# Single and paired substitutions in a minibinder against a GNAT-family N-acyltransferase

## The site and the starting design

The target was a predicted N-acyltransferase of the GNAT family from Sharpea, a family whose members transfer acyl groups from coenzyme A. The site posed a mixed chemical problem. Much of it was helical surface, with the nonpolar side chains of M29, A30, A33 and V38 set beside the aromatic rings of Y34 and Y44. Around these lay polar and acidic groups, including T37, E41 and D129. A binder therefore had to cover greasy surface without stranding the polar groups nearby.

Target sequence: MIKEIEYNQEVHDLVLEVFEACIAKDYSMAGQAYFKTVLEEYDYLNSHHVFYGLFEKDKLVGVIGYQDDVITFFYVRKDFQKKGYGRQLIAYVLKKMKGEYVYVDASPYALAIYEHLGFKKMEEMKTVDGIKTISMVYGGER

The binder was a 67-residue minibinder that met this surface mainly through three β-strands and a loop.

Starting design: SAEEILEALGEEKRAAAAARGVKLTYSVYEDDDGKPSLAIVEFKKDENGNSYPVPRTYTIKKSDLEQ

Predicted starting complex, target first:
């Protein structure tokens, strides 16, 4: 079940768990510190992002968030990956987001999922502020 | 300790920013070389008035420790 949620300690713990297990290797220590420092600012995150959580048997297993036309958070617990939950989360917010185009700065961890859903690379992978990402776009027919 | 020096610096910067009405937060971390460092995030406004985070870092130096 997917429902709108607030970024709270439970969400924060999920995001950090997935980050450490799957994403951190693509960040410098400065990039990790920047990311983690921003994640502590729950009021900022909740005032600027819309978050949805995916629950299985009352357990939070995935989180997606967006701001305007940009997907800004996308995390699925490692034990629940490759079961279609990530695709469900992305498809859900694509129906909610109002822009003609939807953008994401994807980590290598999520690149294949976005590509399978019809996102296209806008440029080659780059490193900004110690963070390795690939800018991607989806659009035209939502 | 180096960590204590960086914590004091971070708090000084947060307080100075708050006096100007600017949101600033920080954390102390260990960089890729194992050196204590300070991650500083200042929240700036874009053209539409939306807040966005701007990172800066400061790595502890020998001169900081030789006081």
């Amino acid at each position: 079940m997917i429902k709108e949620i607030e970024y709270n300690q439970e969400v924060h713990d999920l995001v950090l768990e997935v980050f450490e297990a799957c994403i951190a290797k693509d960040y410098s220590m400065a990039g990790q510190a920047y990311f983690k420092t921003v994640l502590e600012e729950y009021d900022y995150l909740n005032s600027h992002h819309v978050f949805y959580g995916l629950f299985e048997k009352d357990k939070l297993v995935g989180v997606i968030g967006y701001q305007d036309d940009v997907i800004t958070f996308f995390y699925v617990r490692k034990d629940f990956q490759k079961k279609g939950y990530g695709r469900q989360l992305i498809a859900y917010v694509l129906k909610k987001m109002k822009g003609e185009y939807v953008y994401v700065d994807a980590s290598p961890y999520a690149l294949a999922i976005y590509e399978h859903l019809g996102f296209k690379k806008m440029e080659e992978m780059k490193t900004v502020d110690g963070i390795k990402t690939i800018s991607m776009v989806y659009g035209g027919e939502r | 300790s180096a960590e204590e020096i960086l914590e004091a610096l971070g708090e000084e910067k947060r307080a100075a920013a708050a006096a100007r009405g600017v949101k600033l937060t920080y954390s102390v971390y260990e960089d890729d070389d194992g050196k204590p460092s300070l991650a500083i995030v200042e929240f700036k406004k874009d053209e539409n008035g939306n807040s966005y985070p701007v990172p800066r870092t400061y790595t502890i130096k020998k001169s900081d420790l030789e006081q």

All structures and binding outcomes below are computed, not measured, and experiments could disagree with them. The starting design was the first incumbent, and each round was compared with the incumbent of the moment.

## Round 1: V41L

V41 sat on the binder's second strand, where its small branched side chain lay against Y34, T37 and V38 of the target. The substitution to leucine kept the position nonpolar but lengthened the side chain. Here is the call for V41L: predicted binding was down, and the incumbent was retained. The model gave no reliable placement for L41, so its contacts cannot be described. The longer side chain may have fitted this spot less well than valine.

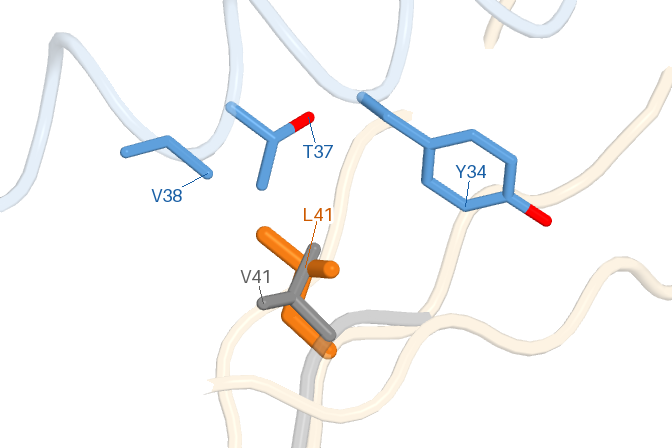
V41L, with the old side chain in gray, the new one in orange and target residues Y34, T37 and V38 in blue. Dashes in these pictures mark polar contacts in a single prediction; the discussion ignores those that don't recur across predictions.

## Round 2: F43H

F43, also on the second strand, placed its ring against E41 and Y44 of the target. Histidine is still a ring, but a smaller and more polar one. Once F43H was in the sequence, predicted affinity was far lower, and the incumbent stayed in place. H43 had no dependable modelled position. The likely cost was the loss of phenylalanine's large nonpolar surface, although histidine might have been expected to suit the acidic E41.

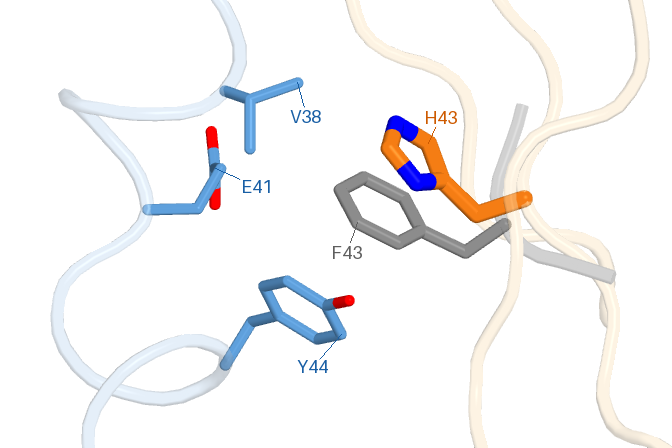
F43H, with the variant laid onto the earlier design's pose and target residues V38, E41 and Y44 drawn.

## Round 3: S27A

S27, on the first strand, hydrogen-bonded to T37 of the target. Alanine is close in size but has no hydroxyl. Binding to the target was assessed for the S27A variant, which was predicted to bind less strongly than the incumbent and was not carried forward. A27 kept only a marginal contact with T37, and the binder's P53 lost its contact with Y34. The simplest inference is that the missing hydrogen bond mattered.

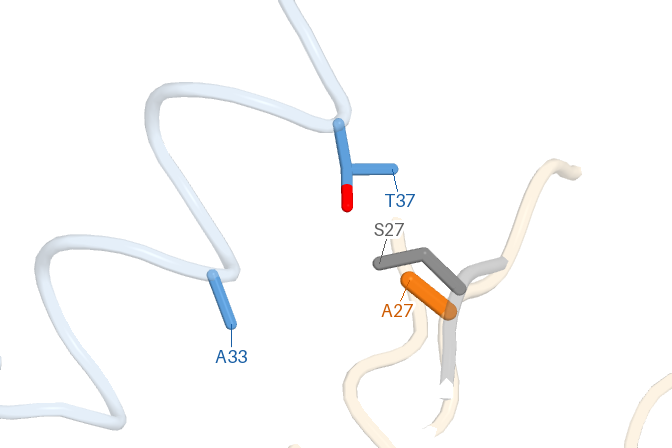
S27A, with target residues A33 and T37 drawn.

## Round 4: V41T

This round returned to V41 and its contacts with Y34, T37 and V38. Threonine has nearly the same size and shape as valine but carries a hydroxyl. V41T was worth a look as a test of polarity, and it was predicted to impair binding severely; the incumbent was kept. T41 could not be placed with confidence. Since the size hardly changed, the added polarity in a largely nonpolar setting is the probable cause.

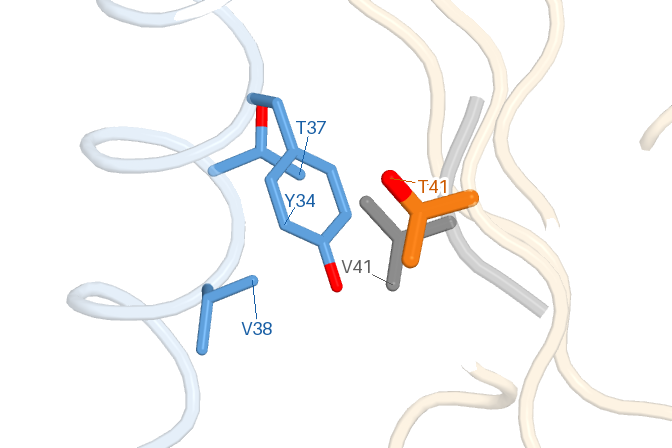
V41T, with target residues Y34, T37 and V38 drawn.

## Round 5: F43V

F43 and its contacts with E41 and Y44 were tested again, this time with a smaller, nonaromatic side chain that remained nonpolar. Here is the call for F43V: predicted binding was sharply down, and the incumbent did not change. V43 had no trustworthy modelled contacts. Together with F43H, the result suggests that this position needs a side chain both large and nonpolar, not merely one of the two.

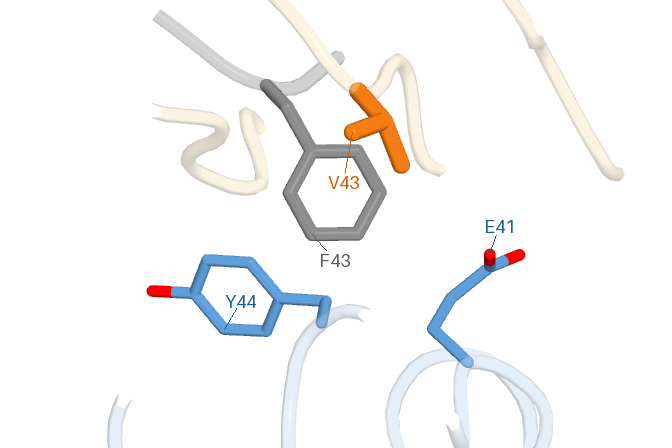
F43V, with target residues E41 and Y44 drawn.

## Round 6: P55K

P55, on the third strand, touched Y34 and D129 of the target. Lysine replaced a compact, rigid residue with a long, positively charged one. Once P55K was in the sequence, predicted affinity was lower, and the incumbent was retained. K55 still met Y34 but no longer D129, while the binder's P53 lost its contacts with Y34 and V38. Opposite charge alone evidently did not secure a contact with D129 in the model.

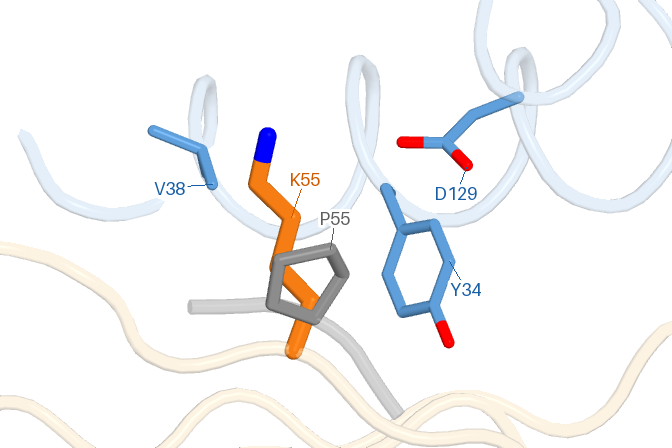
P55K, with target residues Y34, V38 and D129 drawn.

## Round 7: N50K

N50, on the third strand, had no steady contact with the target. Lysine gave the position greater reach and a positive charge. Binding was assessed for the N50K variant, which was predicted to bind more strongly than the incumbent, and it became the new incumbent. K50 formed a salt bridge with D68 of the target. That attraction between opposite charges is the likely source of the gain, made where no existing contact had to be given up.

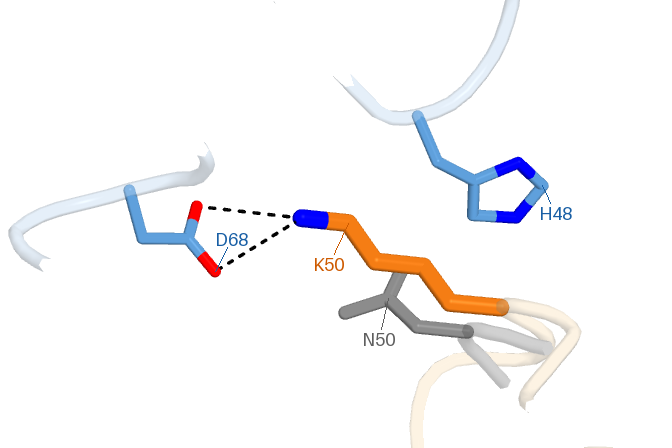
N50K, with target residues H48 and D68 drawn.

## Round 8: S27T

In the new incumbent, S27 still hydrogen-bonded to T37. Threonine kept the hydroxyl and added a methyl group. S27T was worth a look for that reason, but it was predicted to impair binding, so N50K remained the incumbent. T27 preserved the hydrogen bond, and K50 gained a contact with H48, yet P53 lost its contact with Y34. The extra bulk may have been unwelcome, though the contacts do not settle the matter.

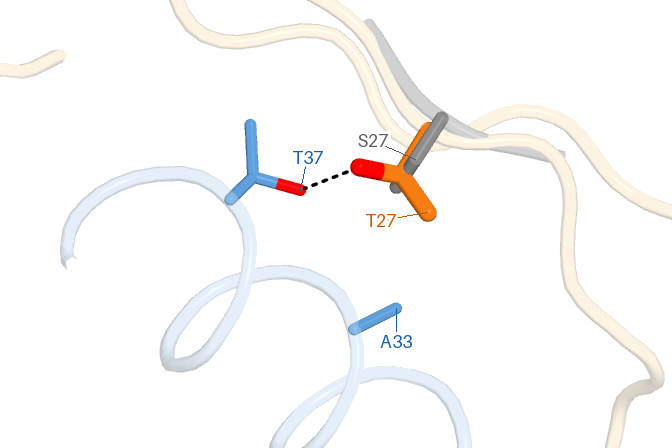
S27T, with target residues A33 and T37 drawn.

## Round 9: A39Q

A39, on the second strand, touched only A33 of the target. Glutamine offered a longer side chain with a polar end. Here is the call for A39Q: predicted binding was up, and the variant became the incumbent. Q39 contacted both A33 and Y34, and its side chain hydrogen-bonded to the backbone of A30. Greater coverage and the new hydrogen bond both plausibly contributed.

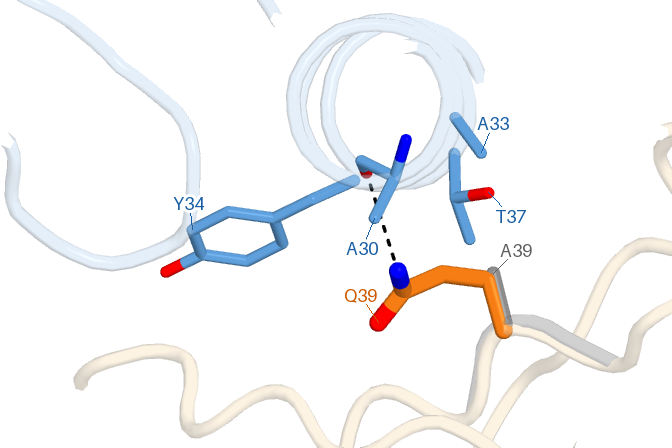
A39Q, with target residues A30, A33, Y34 and T37 drawn.

## Round 10: P55M

P55 still touched Y34 and D129. Methionine is nonpolar, but longer and more flexible than proline. Once P55M was in the sequence, predicted affinity was far lower, and the incumbent stood. M55 kept both contacts, and Q39 gained a hydrogen bond to the backbone of Y34. Elsewhere, however, T25 lost its contact with E41, S27 its hydrogen bond to T37, and V41 its contact with V38. The penalty seems to have come from this wider disturbance, not from position 55 itself losing touch.

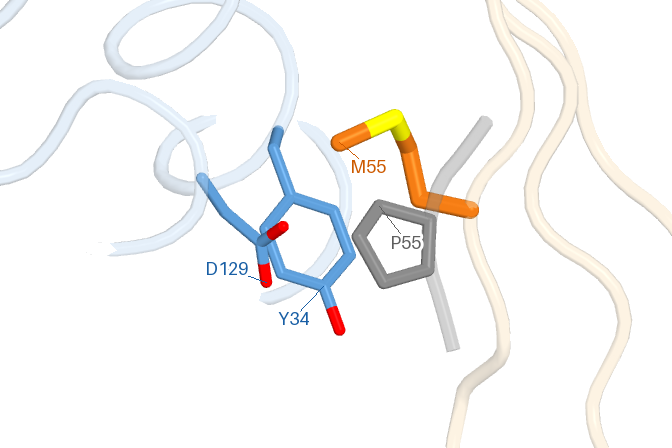
P55M, with target residues Y34 and D129 drawn.

## Round 11: Y26F/E30G

Both residues lay on the first strand, Y26 just reaching T37 of the target and E30 just reaching M29. The pair of substitutions removed a hydroxyl at one position and an entire charged side chain at the other. Binding was assessed for the double variant, which was predicted to bind far less strongly than the incumbent and was set aside. Neither new residue had a reliable placement. Glycine could have loosened the strand, but this round cannot divide the loss between the two changes.

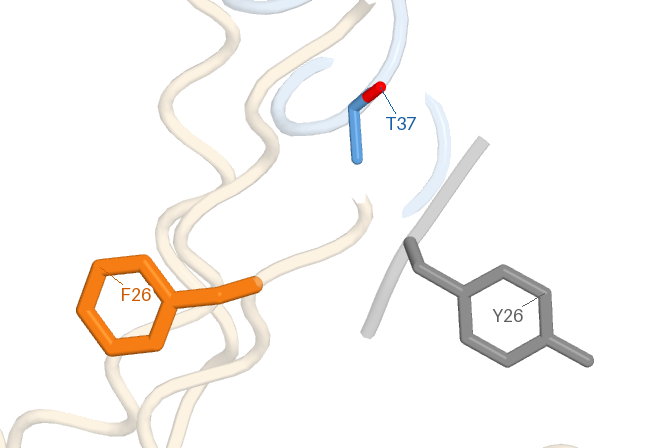
Y26F, with the variant laid onto the earlier design's pose and target residue T37 drawn.

## Round 12: Q39I/P55K

Q39 contacted A33 and Y34 and hydrogen-bonded to the backbone of A30; P55 touched Y34 and D129. Isoleucine made position 39 nonpolar, while lysine returned to position 55. Q39I/P55K was worth a look as a combination, but it was predicted to impair binding, and the incumbent was kept. I39 retained A33 and Y34 without the hydrogen bond, and K55 met only Y34. V41 and P53 both lost contact with V38. P55K had also been unfavorable alone, so the loss could not be pinned on Q39I.

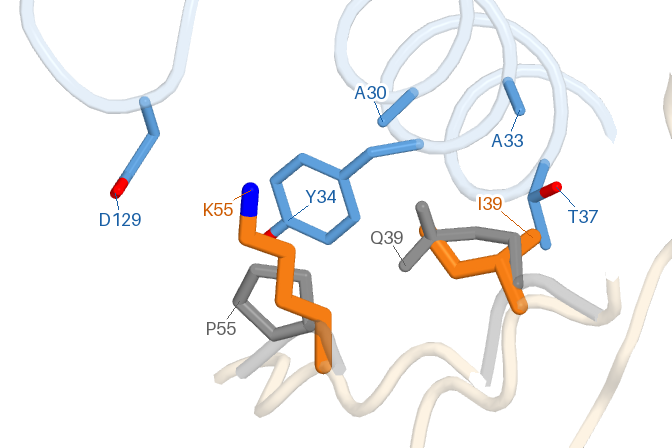
Q39I/P55K, with target residues A30, A33, Y34, T37 and D129 drawn.

## Round 13: Y29F

Y29, on the first strand, lay against M29, A30 and A33 of the target. Phenylalanine kept the ring and dropped the hydroxyl. Here is the call for Y29F: predicted binding was flat, and the incumbent was left unchanged. F29 touched the same three residues. The ring appears to do the work here, with the hydroxyl adding little.

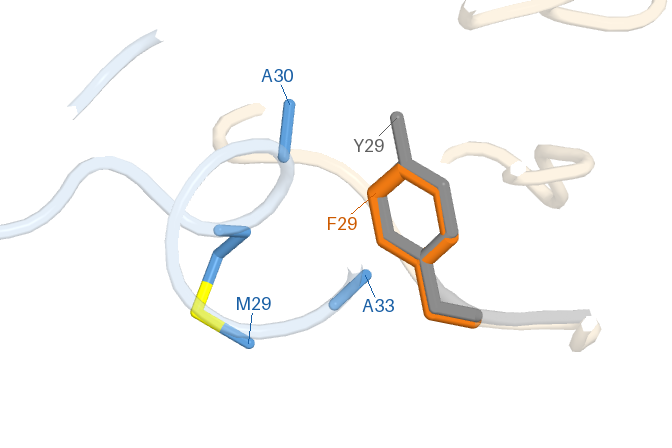
Y29F, with target residues M29, A30 and A33 drawn.

## Round 14: D32F

D32, in a loop, contacted S28 and M29 of the target, and its side chain hydrogen-bonded to the backbone of M29. Phenylalanine exchanged a small charged group for a large nonpolar ring. Once D32F was in the sequence, predicted affinity was far lower, and it was not adopted. F32 had no dependable position. Phenylalanine's side chain cannot form the lost hydrogen bond, which probably explains at least part of the drop.

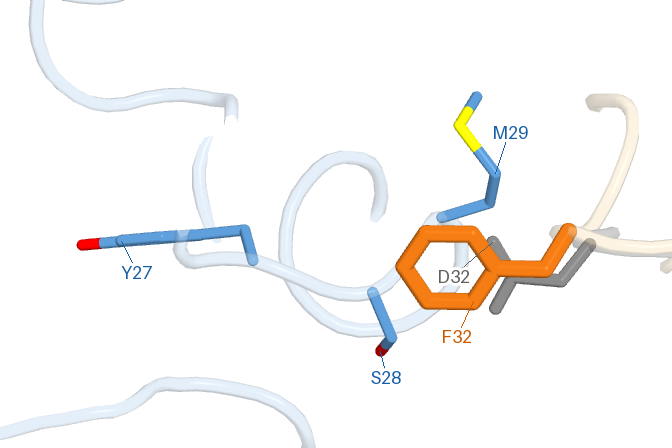
D32F, with the variant laid onto the earlier design's pose and target residues Y27, S28 and M29 drawn.

## Round 15: E30D

E30 made only a slight contact with M29. Aspartate kept the negative charge on a shorter side chain. Binding was assessed for the E30D variant, which was predicted to bind less strongly than the incumbent, so the incumbent remained. D30 made the same slight contact, while V41 lost its contact with V38. The direct contacts do not explain the result.

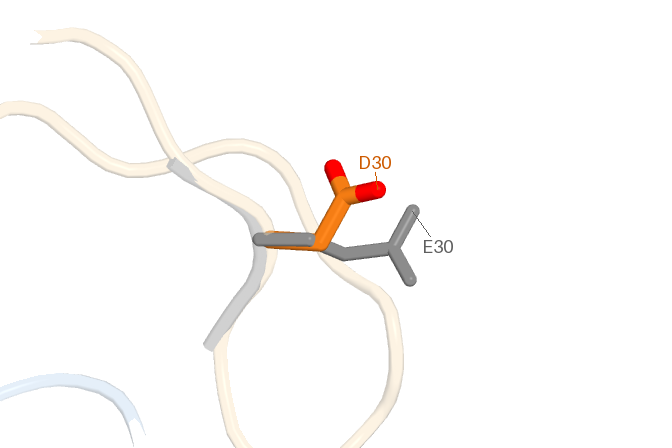
E30D, with no target residue close enough to be drawn.

## Round 16: V28I/Q39I

V28, on the first strand, had no steady target contact; Q39 still held A33, Y34 and the backbone of A30. Both positions became isoleucine. V28I/Q39I was worth a look as a pair, and it was predicted to improve binding, becoming the incumbent. I39 kept A33 and Y34 but gave up the hydrogen bond, V41 lost V38, and I28 gained no steady contact. Added nonpolar bulk may have helped, but the two contributions were not separated.

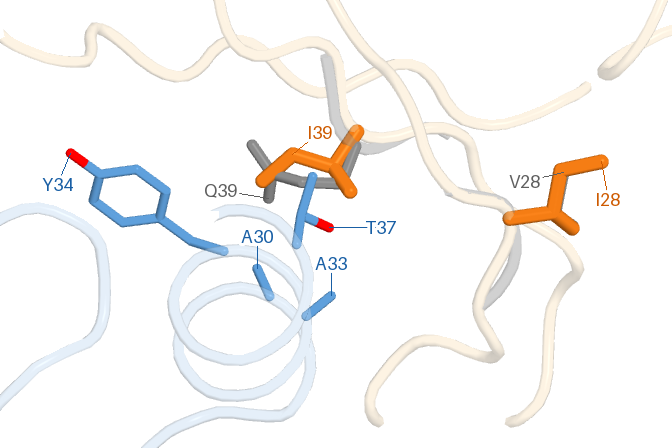
V28I/Q39I, with target residues A30, A33, Y34 and T37 drawn.

## The final design

The V28I/Q39I variant was the best overall. It carried V28I, A39I and N50K relative to the starting design, and its predicted binding was far stronger.

Final design: SAEEILEALGEEKRAAAAARGVKLTYSIYEDDDGKPSLIIVEFKKDENGKSYPVPRTYTIKKSDLEQ

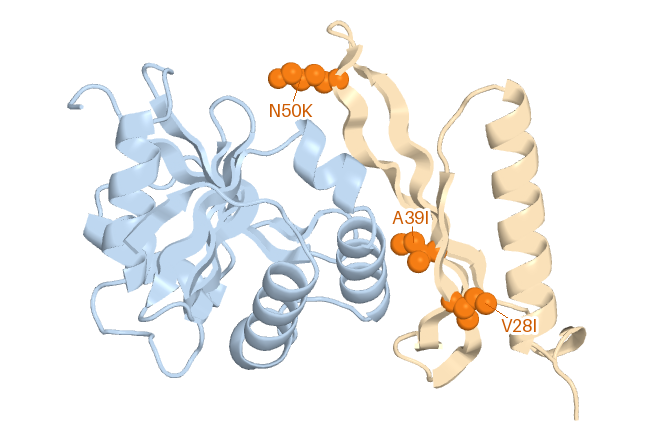
The whole final complex, with the target in pale blue, the binder in pale orange and the side chains that differ from the start as orange spheres.

## What this target wants from a binder

The predictions favor a nonpolar center with well-placed polar contacts around it. At position 43, they favor phenylalanine against E41 and Y44; neither a smaller polar ring nor a small aliphatic side chain sufficed. Position 41 favors valine beside Y34 and T37, with both added length and added polarity costly. Position 29 needs an aromatic ring over M29, A30 and A33, but not necessarily a hydroxyl.

Position 39 rewards more reach than alanine provides. Glutamine was favorable alone, and isoleucine was favorable together with V28I, so the separate value of each isoleucine remains open.

Among the polar positions, serine at 27 is favored for its hydrogen bond to T37, aspartate at 32 for its bond to the backbone of M29, and lysine at 50 for its salt bridge with D68. Proline at 55 is best left alone, since both lysine and methionine were unfavorable. Glutamate at 30 also merits keeping, although its contacts do not show why.

The broader lesson is to add charge where an opposite charge is within reach and no good contact is displaced, and to avoid trading a fitted side chain for one that matches only its size or only its polarity.